# Fitting a nanobody to a 6-phosphogluconolactonase-like protein

The site on this 6-phosphogluconolactonase-like protein from Saccharomycetales mixes charged side chains, hydrophobic patches and exposed backbone. A binder has to cover the greasy parts while replacing the hydrogen bonds that polar groups lose when water is pushed aside. All structures and outcomes here come from computational prediction, and none has been measured in an experiment.

Target sequence: MVSVCKRDSGTDLANELGEFIIKRQNEALLSKQDHFYIAISGGSLINVLKKCLIDNKTIAAKVKWPQWRIYFVDERIVPFDSPDSNYGAFKKAILDPLSHNNDELNEGPTVYALNESLVGNGAAGNEKVAEDYESLLPKFPFHLLLLGFGPDGHTCSLFPNPEHRYLVEERKRHVMYCHDSPKPPSDRITITLPVIKSANSIAFVGEGASKQEILHEIFDIKNEKLPTVMVNDIGKDVYWFVNTIAFEKTKAIDITVV

Starting nanobody: EVQLVESGGGLVQPGGSLRLSCAASGSILSFRVQAWYRQAPGKGRELVAGILDSGSTKYADSVKGRFTISRDNAKNTLYLQMNSLRPEDTAVYYCAFGLGYTFSRGGVDYWGQGTLVTVSS

The two are predicted to dock like this:
Amino acid sequence: MVSVCKRDSGTDLANELGEFIIKRQNEALLSKQDHFYIAISGGSLINVLKKCLIDNKTIAAKVKWPQWRIYFVDERIVPFDSPDSNYGAFKKAILDPLSHNNDELNEGPTVYALNESLVGNGAAGNEKVAEDYESLLPKFPFHLLLLGFGPDGHTCSLFPNPEHRYLVEERKRHVMYCHDSPKPPSDRITITLPVIKSANSIAFVGEGASKQEILHEIFDIKNEKLPTVMVNDIGKDVYWFVNTIAFEKTKAIDITVV
Amino acid sequence: EVQLVESGGGLVQPGGSLRLSCAASGSILSFRVQAWYRQAPGKGRELVAGILDSGSTKYADSVKGRFTISRDNAKNTLYLQMNSLRPEDTAVYYCAFGLGYTFSRGGVDYWGQGTLVTVSS
């Protein structure tokens, strides 16, 4: 099932996403894992998360950080202090503000990042980065995936061009090395479609005019070569959080927009 | 399966020193965090010292300058050197290994059984 949430402002969109995340958190905490297993994209999504989980004090008070197990859906194979690191960006925006709270009863989340000691060892080393990260993944479905997407229709580091088709064709491995990424930096790891298919809920987040053409391609054209369209087809429960500007060229006549 | 066994605890006078060891056995995983926690009677477990896979360390304010965390990868052993011990250091000391980057006790994946340190005249 695919659902769209459309809001006029970035603040309203962030707050709607935040309440959605809290609802998924609370559902997960009723499961036998007693933890909330979530994987996230980097990029502009991190700023949206800062708005709703850190800056909005009403939503922030509902976050049970010690029970969060946080993963990345993709990562650039770079040191954590690189501006390209998803972990580095997440640490600055989310983790560092949390460390200023010396609440003895509240601990922070557990964040699973790539093994930095394996970075910088060429293609063979990059394969080891992927294998190591795969060993960290939960042995059960993620509760929530938070996904960004690009103007080319990619999500995670799953790209639509023919040279990278090997990524969306994977049926067994849960984490793969993406070499020669169309977007810099060239070396990345990514979760695969099997992981996405198994996830309980998936939420895409997209804002701005640069998303107009790709959202039309995804929802109106339904171009089967796009990884974003593949996720809509295989995902158990897929939500799209978009602002009005981004959705302006999209009719989505077969989907309820709320 | 990973098992952690602490040793080196005991009774020591104020101002004395002890070195705790934590031997890891079983399957070896790529740990991001290795740490020592302690639990005094009637209190919760608290972080004493931690070391990341990068070698970066963190210490509780109460032990800075007195305690040193280290490891010997060849022996799969984590150490805590405790100098200038005080009565308030009396606690059960636990080693803790994590696969995630956190020093929160909720993020620990493997705990040892604990070793008692008593600092008393």

Numbering runs sequentially along each chain and follows no antibody scheme. In the starting nanobody's CDR1, Ser30 hydrogen-bonds to target Asn115, while Arg32 lies against that asparagine, bonds to the backbone of target Ala113 and forms a salt bridge with target Asp132.

In CDR3, Leu99 rests on target Leu136, and Tyr101 covers target Phe80 and Ala113 while pairing backbones with target Val111. Binder Thr102 meets target Pro109 and Thr110, and target Arg69 engages both the binder's Gly106 backbone and its Asp109 carboxylate. Each candidate is made from the working design, the best so far, and compared with it.

## 1. Gly100Trp/Ser104Thr

Gly100Trp/Ser104Thr is predicted to strongly disfavor complex formation. Binder Gly100 skims target Thr110, Val111 and Tyr112, and binder Ser104 grazes target Gly108. The candidate cannot be placed reliably on the target. An indole may not fit where glycine runs so close to a strand, but the two mutations cannot be judged separately. Neither is kept.

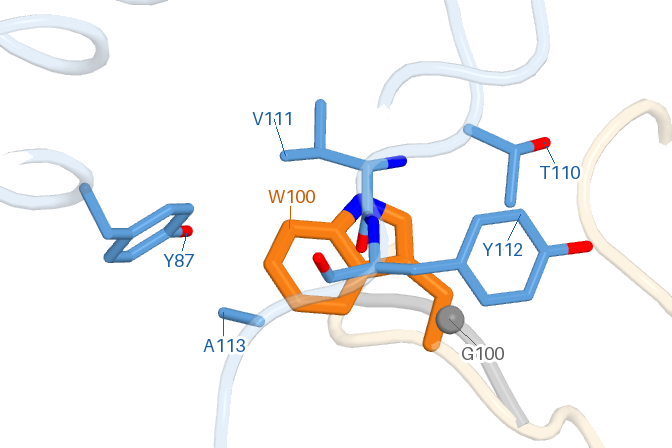
Gly100Trp laid onto the earlier pose near target Thr110, Val111 and Tyr112, with the old residue gray, the new side chain orange and target residues blue. Only one of the repeated predictions is pictured each time, with dashes for its possible hydrogen bonds; a bond that most other predictions lack is treated as absent in the text.

## 2. Leu99Phe

For Leu99Phe, the predicted binding verdict is very unfavorable. The leucine makes a hydrophobic contact with target Leu136, whereas the phenylalanine variant has no trustworthy pose. Both side chains are nonpolar, so the larger, flatter ring may simply be a poorer shape here. Leucine stays.

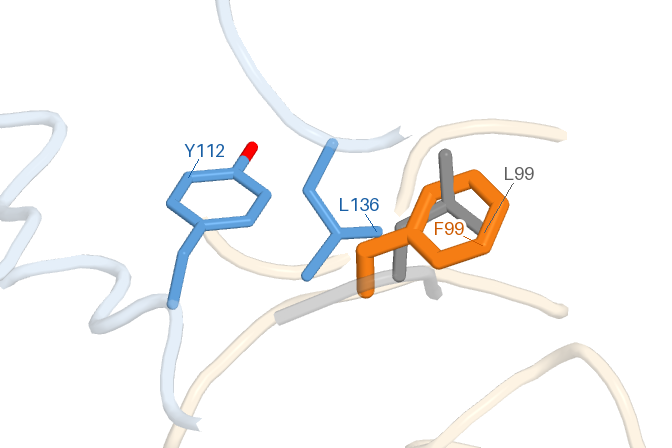
Leu99Phe laid onto the earlier pose beside target Tyr112 and Leu136.

## 3. Ser104Gly

Predicted binding by Ser104Gly surpasses that of the working design. The serine only brushes target Gly108, and the glycine has no persistent partner, so contacts do not explain the gain. Glycine may let CDR3 turn more comfortably. The mutation is carried forward.

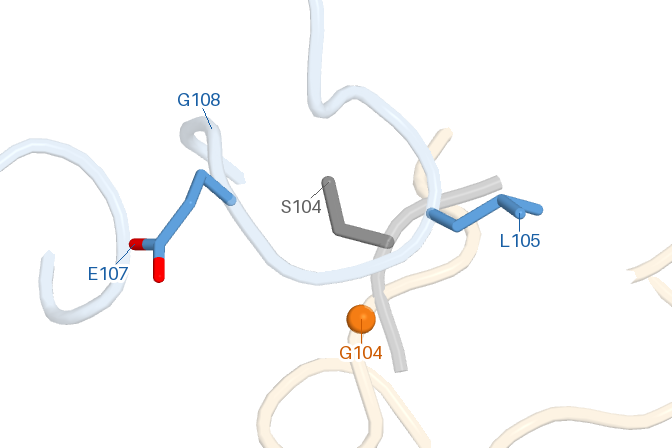
Ser104Gly near target Leu105, Glu107 and Gly108.

## 4. Gly100Lys

Gly100Lys is expected to weigh heavily against complex formation. Glycine's light contact with the target strand from Thr110 to Tyr112 gives way to an uncertain placement. This time position 100 changes alone, and the result, read alongside the tryptophan candidate, suggests little room for a large side chain. Glycine is retained.

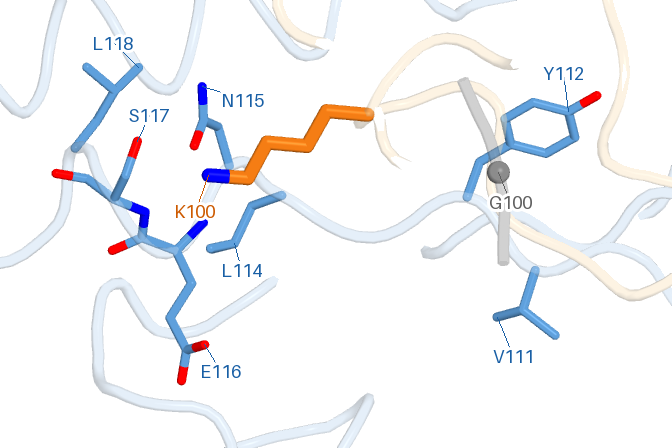
Gly100Lys laid onto the earlier pose near target Val111, Tyr112 and Leu114 through Leu118.

## 5. Asp109Ser

The computed verdict on Asp109Ser is strongly unfavorable. Although binder Asp109 pairs with target Arg69 in the starting model, in the working design it merely grazes target Tyr112. The serine variant has no dependable pose, which so faint a contact does not explain. The carboxylate may matter for local charge or loop shape, and it stays.

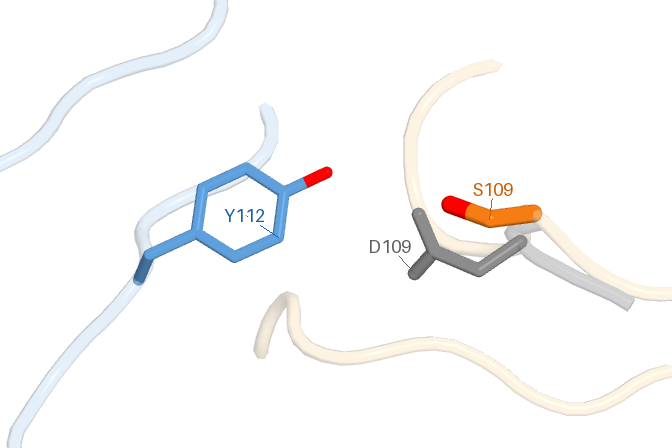
Asp109Ser laid onto the earlier pose beside target Tyr112.

## 6. Phe103Tyr

Modelled binding by Phe103Tyr exceeds that of the working design. The phenylalanine just reaches target Glu104 and Leu105, while the tyrosine settles against Leu105 and makes a backbone-to-backbone hydrogen bond with it. That bond does not use the added hydroxyl, so the benefit may come from better seating of the loop. Tyr103 is adopted.

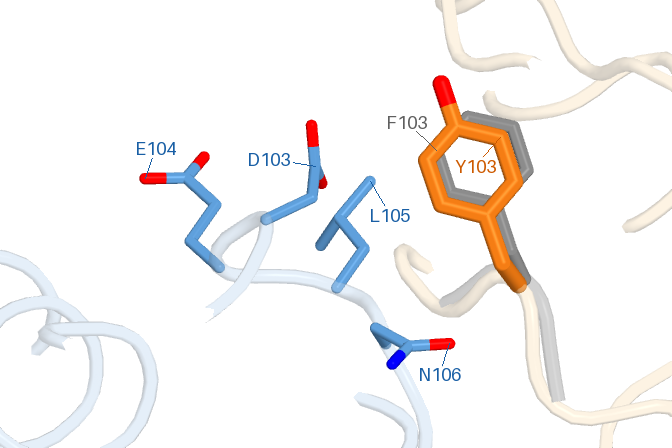
Phe103Tyr beside target Asp103, Glu104, Leu105 and Asn106.

## 7. Leu99Ile

Leu99Ile is predicted to disfavor complex formation by a wide margin. Binder Leu99 now lies against target Tyr112 as well as Leu136, but its isomer yields no convincing complex. Size and hydrophobicity hardly change, which points to shape, since isoleucine branches closer to the backbone. The mutation is dropped.

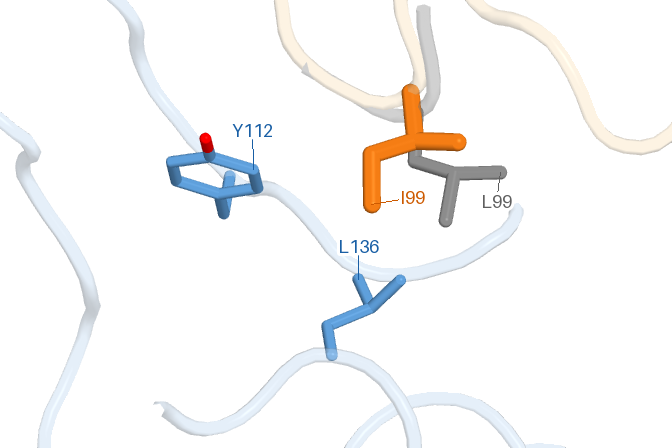
Leu99Ile with target Tyr112 and Leu136.

## 8. Leu99Phe

With Gly104 and Tyr103 now in the binder, the predicted verdict on Leu99Phe is unfavorable. The ring keeps leucine's partners, target Tyr112 and Leu136. Elsewhere, binder Arg105 gains a salt bridge to target Glu107, and binder Ser30 loses its hydrogen bond to target Asn115. The interface seems to shift to accommodate the ring, at a net cost. Leucine again stays.

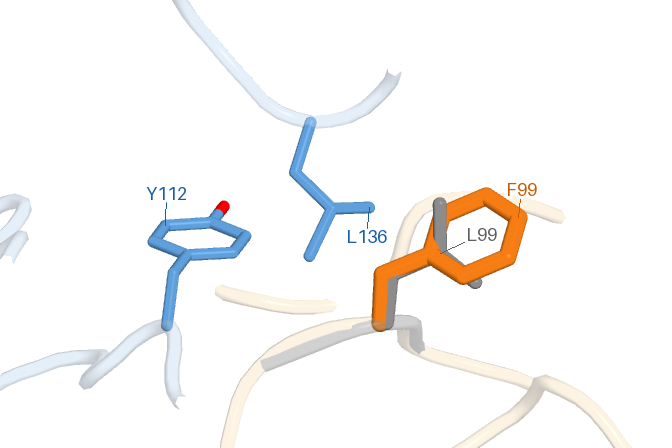
Leu99Phe with target Tyr112 and Leu136.

## 9. Gly106Asp

Binding by Gly106Asp is computed to surpass that of the working design. Glycine offers only a backbone hydrogen bond to target Arg69. Aspartate preserves it, adds a salt bridge to the same arginine, and both contacts and hydrogen-bonds to target His35. A carboxylate suits this pair of donors, one positively charged, which probably explains the gain. Asp106 joins the working design.

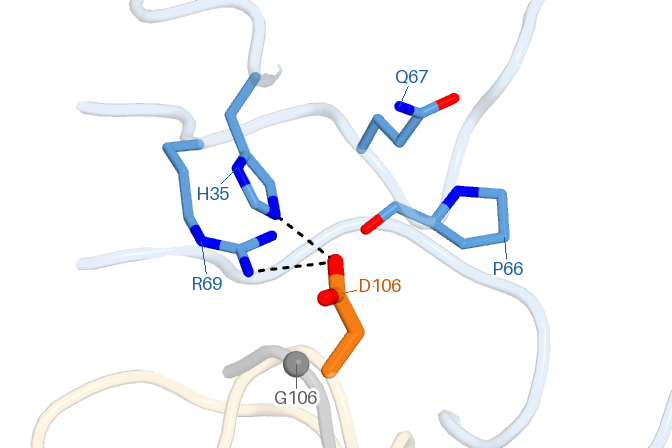
Gly106Asp with target His35, Pro66, Gln67 and Arg69.

## 10. Ser30Tyr/Gly104Gln

Ser30Tyr/Gly104Gln is expected to hinder complex formation severely. Binder position 30 trades its hydrogen bond to target Asn115 for contact with target Leu118. Binder Gly104, which by now pairs backbones with target Leu105, gives way to a glutamine that lies on target Pro66 and Asn106 and bonds to the target's Gly108 backbone.

Binder Arg32 also gains contact with target Leu136, while binder Asp106 loses its packing against target His35. The new contacts apparently fail to repay those displaced, though neither mutation can be singled out. Both are discarded.

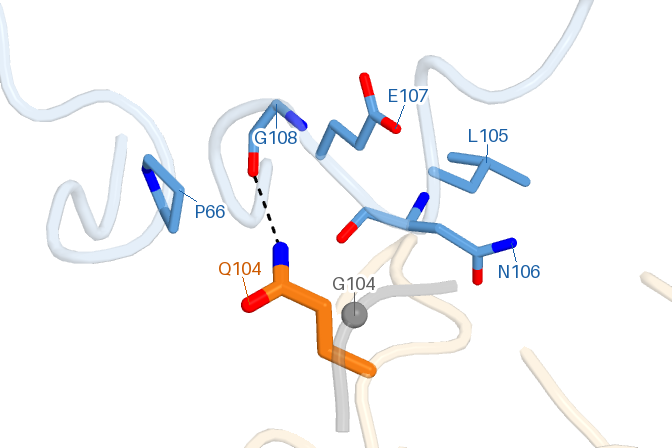
Gly104Gln among target Pro66, Leu105, Asn106 and Gly108.

## 11. Arg32Asn/Asp106Ser

For Arg32Asn/Asp106Ser, the modelled verdict is sharply unfavorable. In the working design, Arg32 bonds to the backbone of target Ala113 and Leu114, lies on target Asn115 and pairs with target Asp132, while Asp106 holds target His35 and Arg69. With shorter, neutral replacements, no reliable pose emerges. Lost charge pairing is a plausible cause, although each mutation's share is unknown. Both charged residues stay.

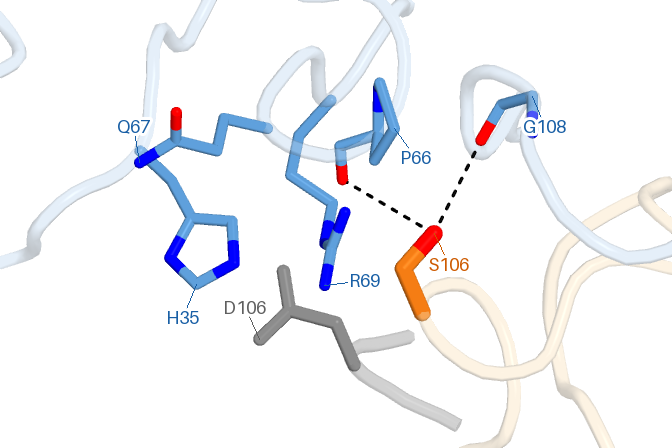
Asp106Ser near target His35, Pro66 and Arg69.

## 12. Thr102Val/Gly107Ile

Predicted binding by Thr102Val/Gly107Ile trails far behind that of the working design. Binder Thr102 sits on target Thr110 and now bonds to the backbone of target Leu105, while binder Gly107 skirts target Arg69 and Thr110. The candidate's placement is uncertain. Valine lacks threonine's hydroxyl and isoleucine adds bulk to the loop, so either could be responsible. Neither is kept.

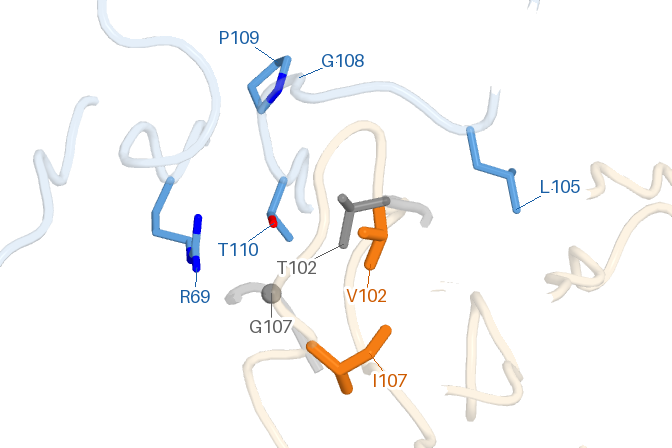
Thr102Val/Gly107Ile near target Arg69, Leu105 and Thr110.

## 13. Asp53Met/Arg105His

Asp53Met/Arg105His is predicted to favor complex formation. In CDR2, Asp53 has no lasting target contact, whereas methionine lies against target Asn115 and Glu116. Binder position 105 has no stable partner before or after, and binder Ser30 loses its bond to target Asn115. New packing and the removal of a negative charge near a glutamate could explain the gain, but the histidine may also contribute. Both mutations are carried forward.

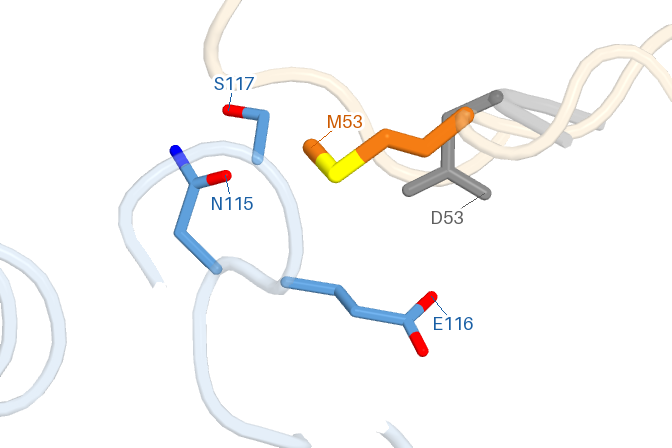
Asp53Met beside target Asn115, Glu116 and Ser117.

## 14. Tyr101Met

On Tyr101Met, the computed binding verdict is unfavorable. The tyrosine spans target Phe80, Tyr87 and Ala113. Methionine keeps the Tyr87 contact and the backbone bond to target Val111 but loses Phe80 and Ala113, while binder Arg32 picks up target Leu136. A slender chain probably covers this partly aromatic patch less well than a ring. Tyrosine stays.

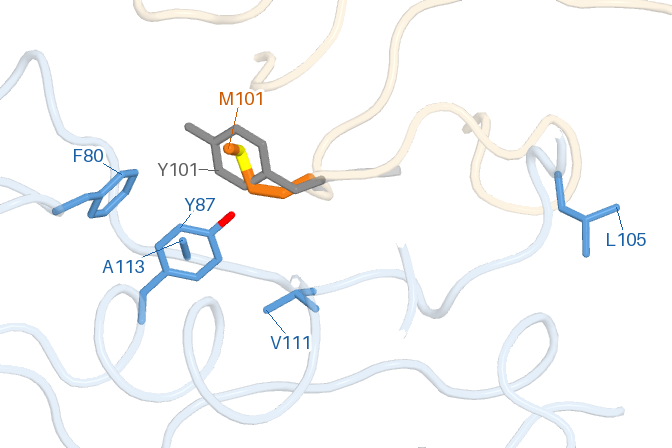
Tyr101Met with target Phe80, Tyr87, Val111 and Ala113.

## The final design and what the target wants

The best design is candidate 13, which carries Asp53Met/Phe103Tyr/Ser104Gly/Arg105His/Gly106Asp. Its interface is modelled with confidence, and its predicted binding is far better than that of the starting nanobody.

Final sequence: EVQLVESGGGLVQPGGSLRLSCAASGSILSFRVQAWYRQAPGKGRELVAGILMSGSTKYADSVKGRFTISRDNAKNTLYLQMNSLRPEDTAVYYCAFGLGYTYGHDGVDYWGQGTLVTVSS

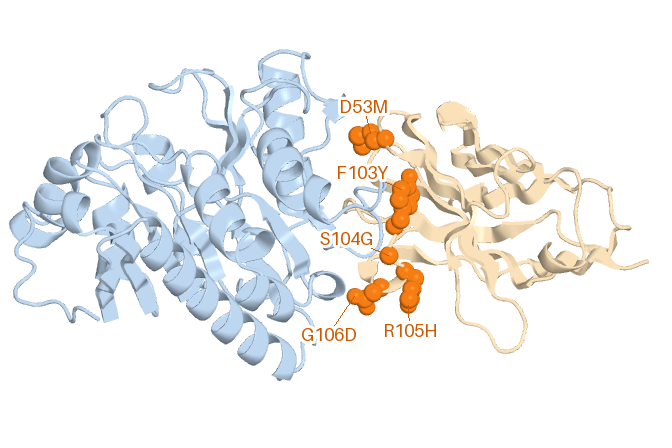
The whole final complex, with the target pale blue, the binder pale orange and side chains that differ from the start as orange spheres.

The predictions favor a binder whose charges complement the target's: Arg32 facing target Asp132, and Asp106 facing target Arg69 and His35. In the final model, binder Lys58 also pairs with target Asp103, though no candidate tests it.

Along CDR3, they favor leucine at 99 against target Leu136, tyrosine at 101 over target Phe80, Tyr87 and Ala113, and tyrosine at 103 on target Leu105, with both tyrosines also bonding backbone to backbone with the target. Binder Thr102 adds contact with target Thr110, and glycine is preferred at 100 and 104. Binder Met53, favored jointly with His105, extends the packing to target Asn115 and Glu116.

The predictions argue against bulk at binder position 100, isoleucine or phenylalanine at 99, methionine at 101, serine at 109, and removing the charges at 32 and 106 together. At this site, even a conservative swap or a change to a residue with little contact can carry a large predicted cost.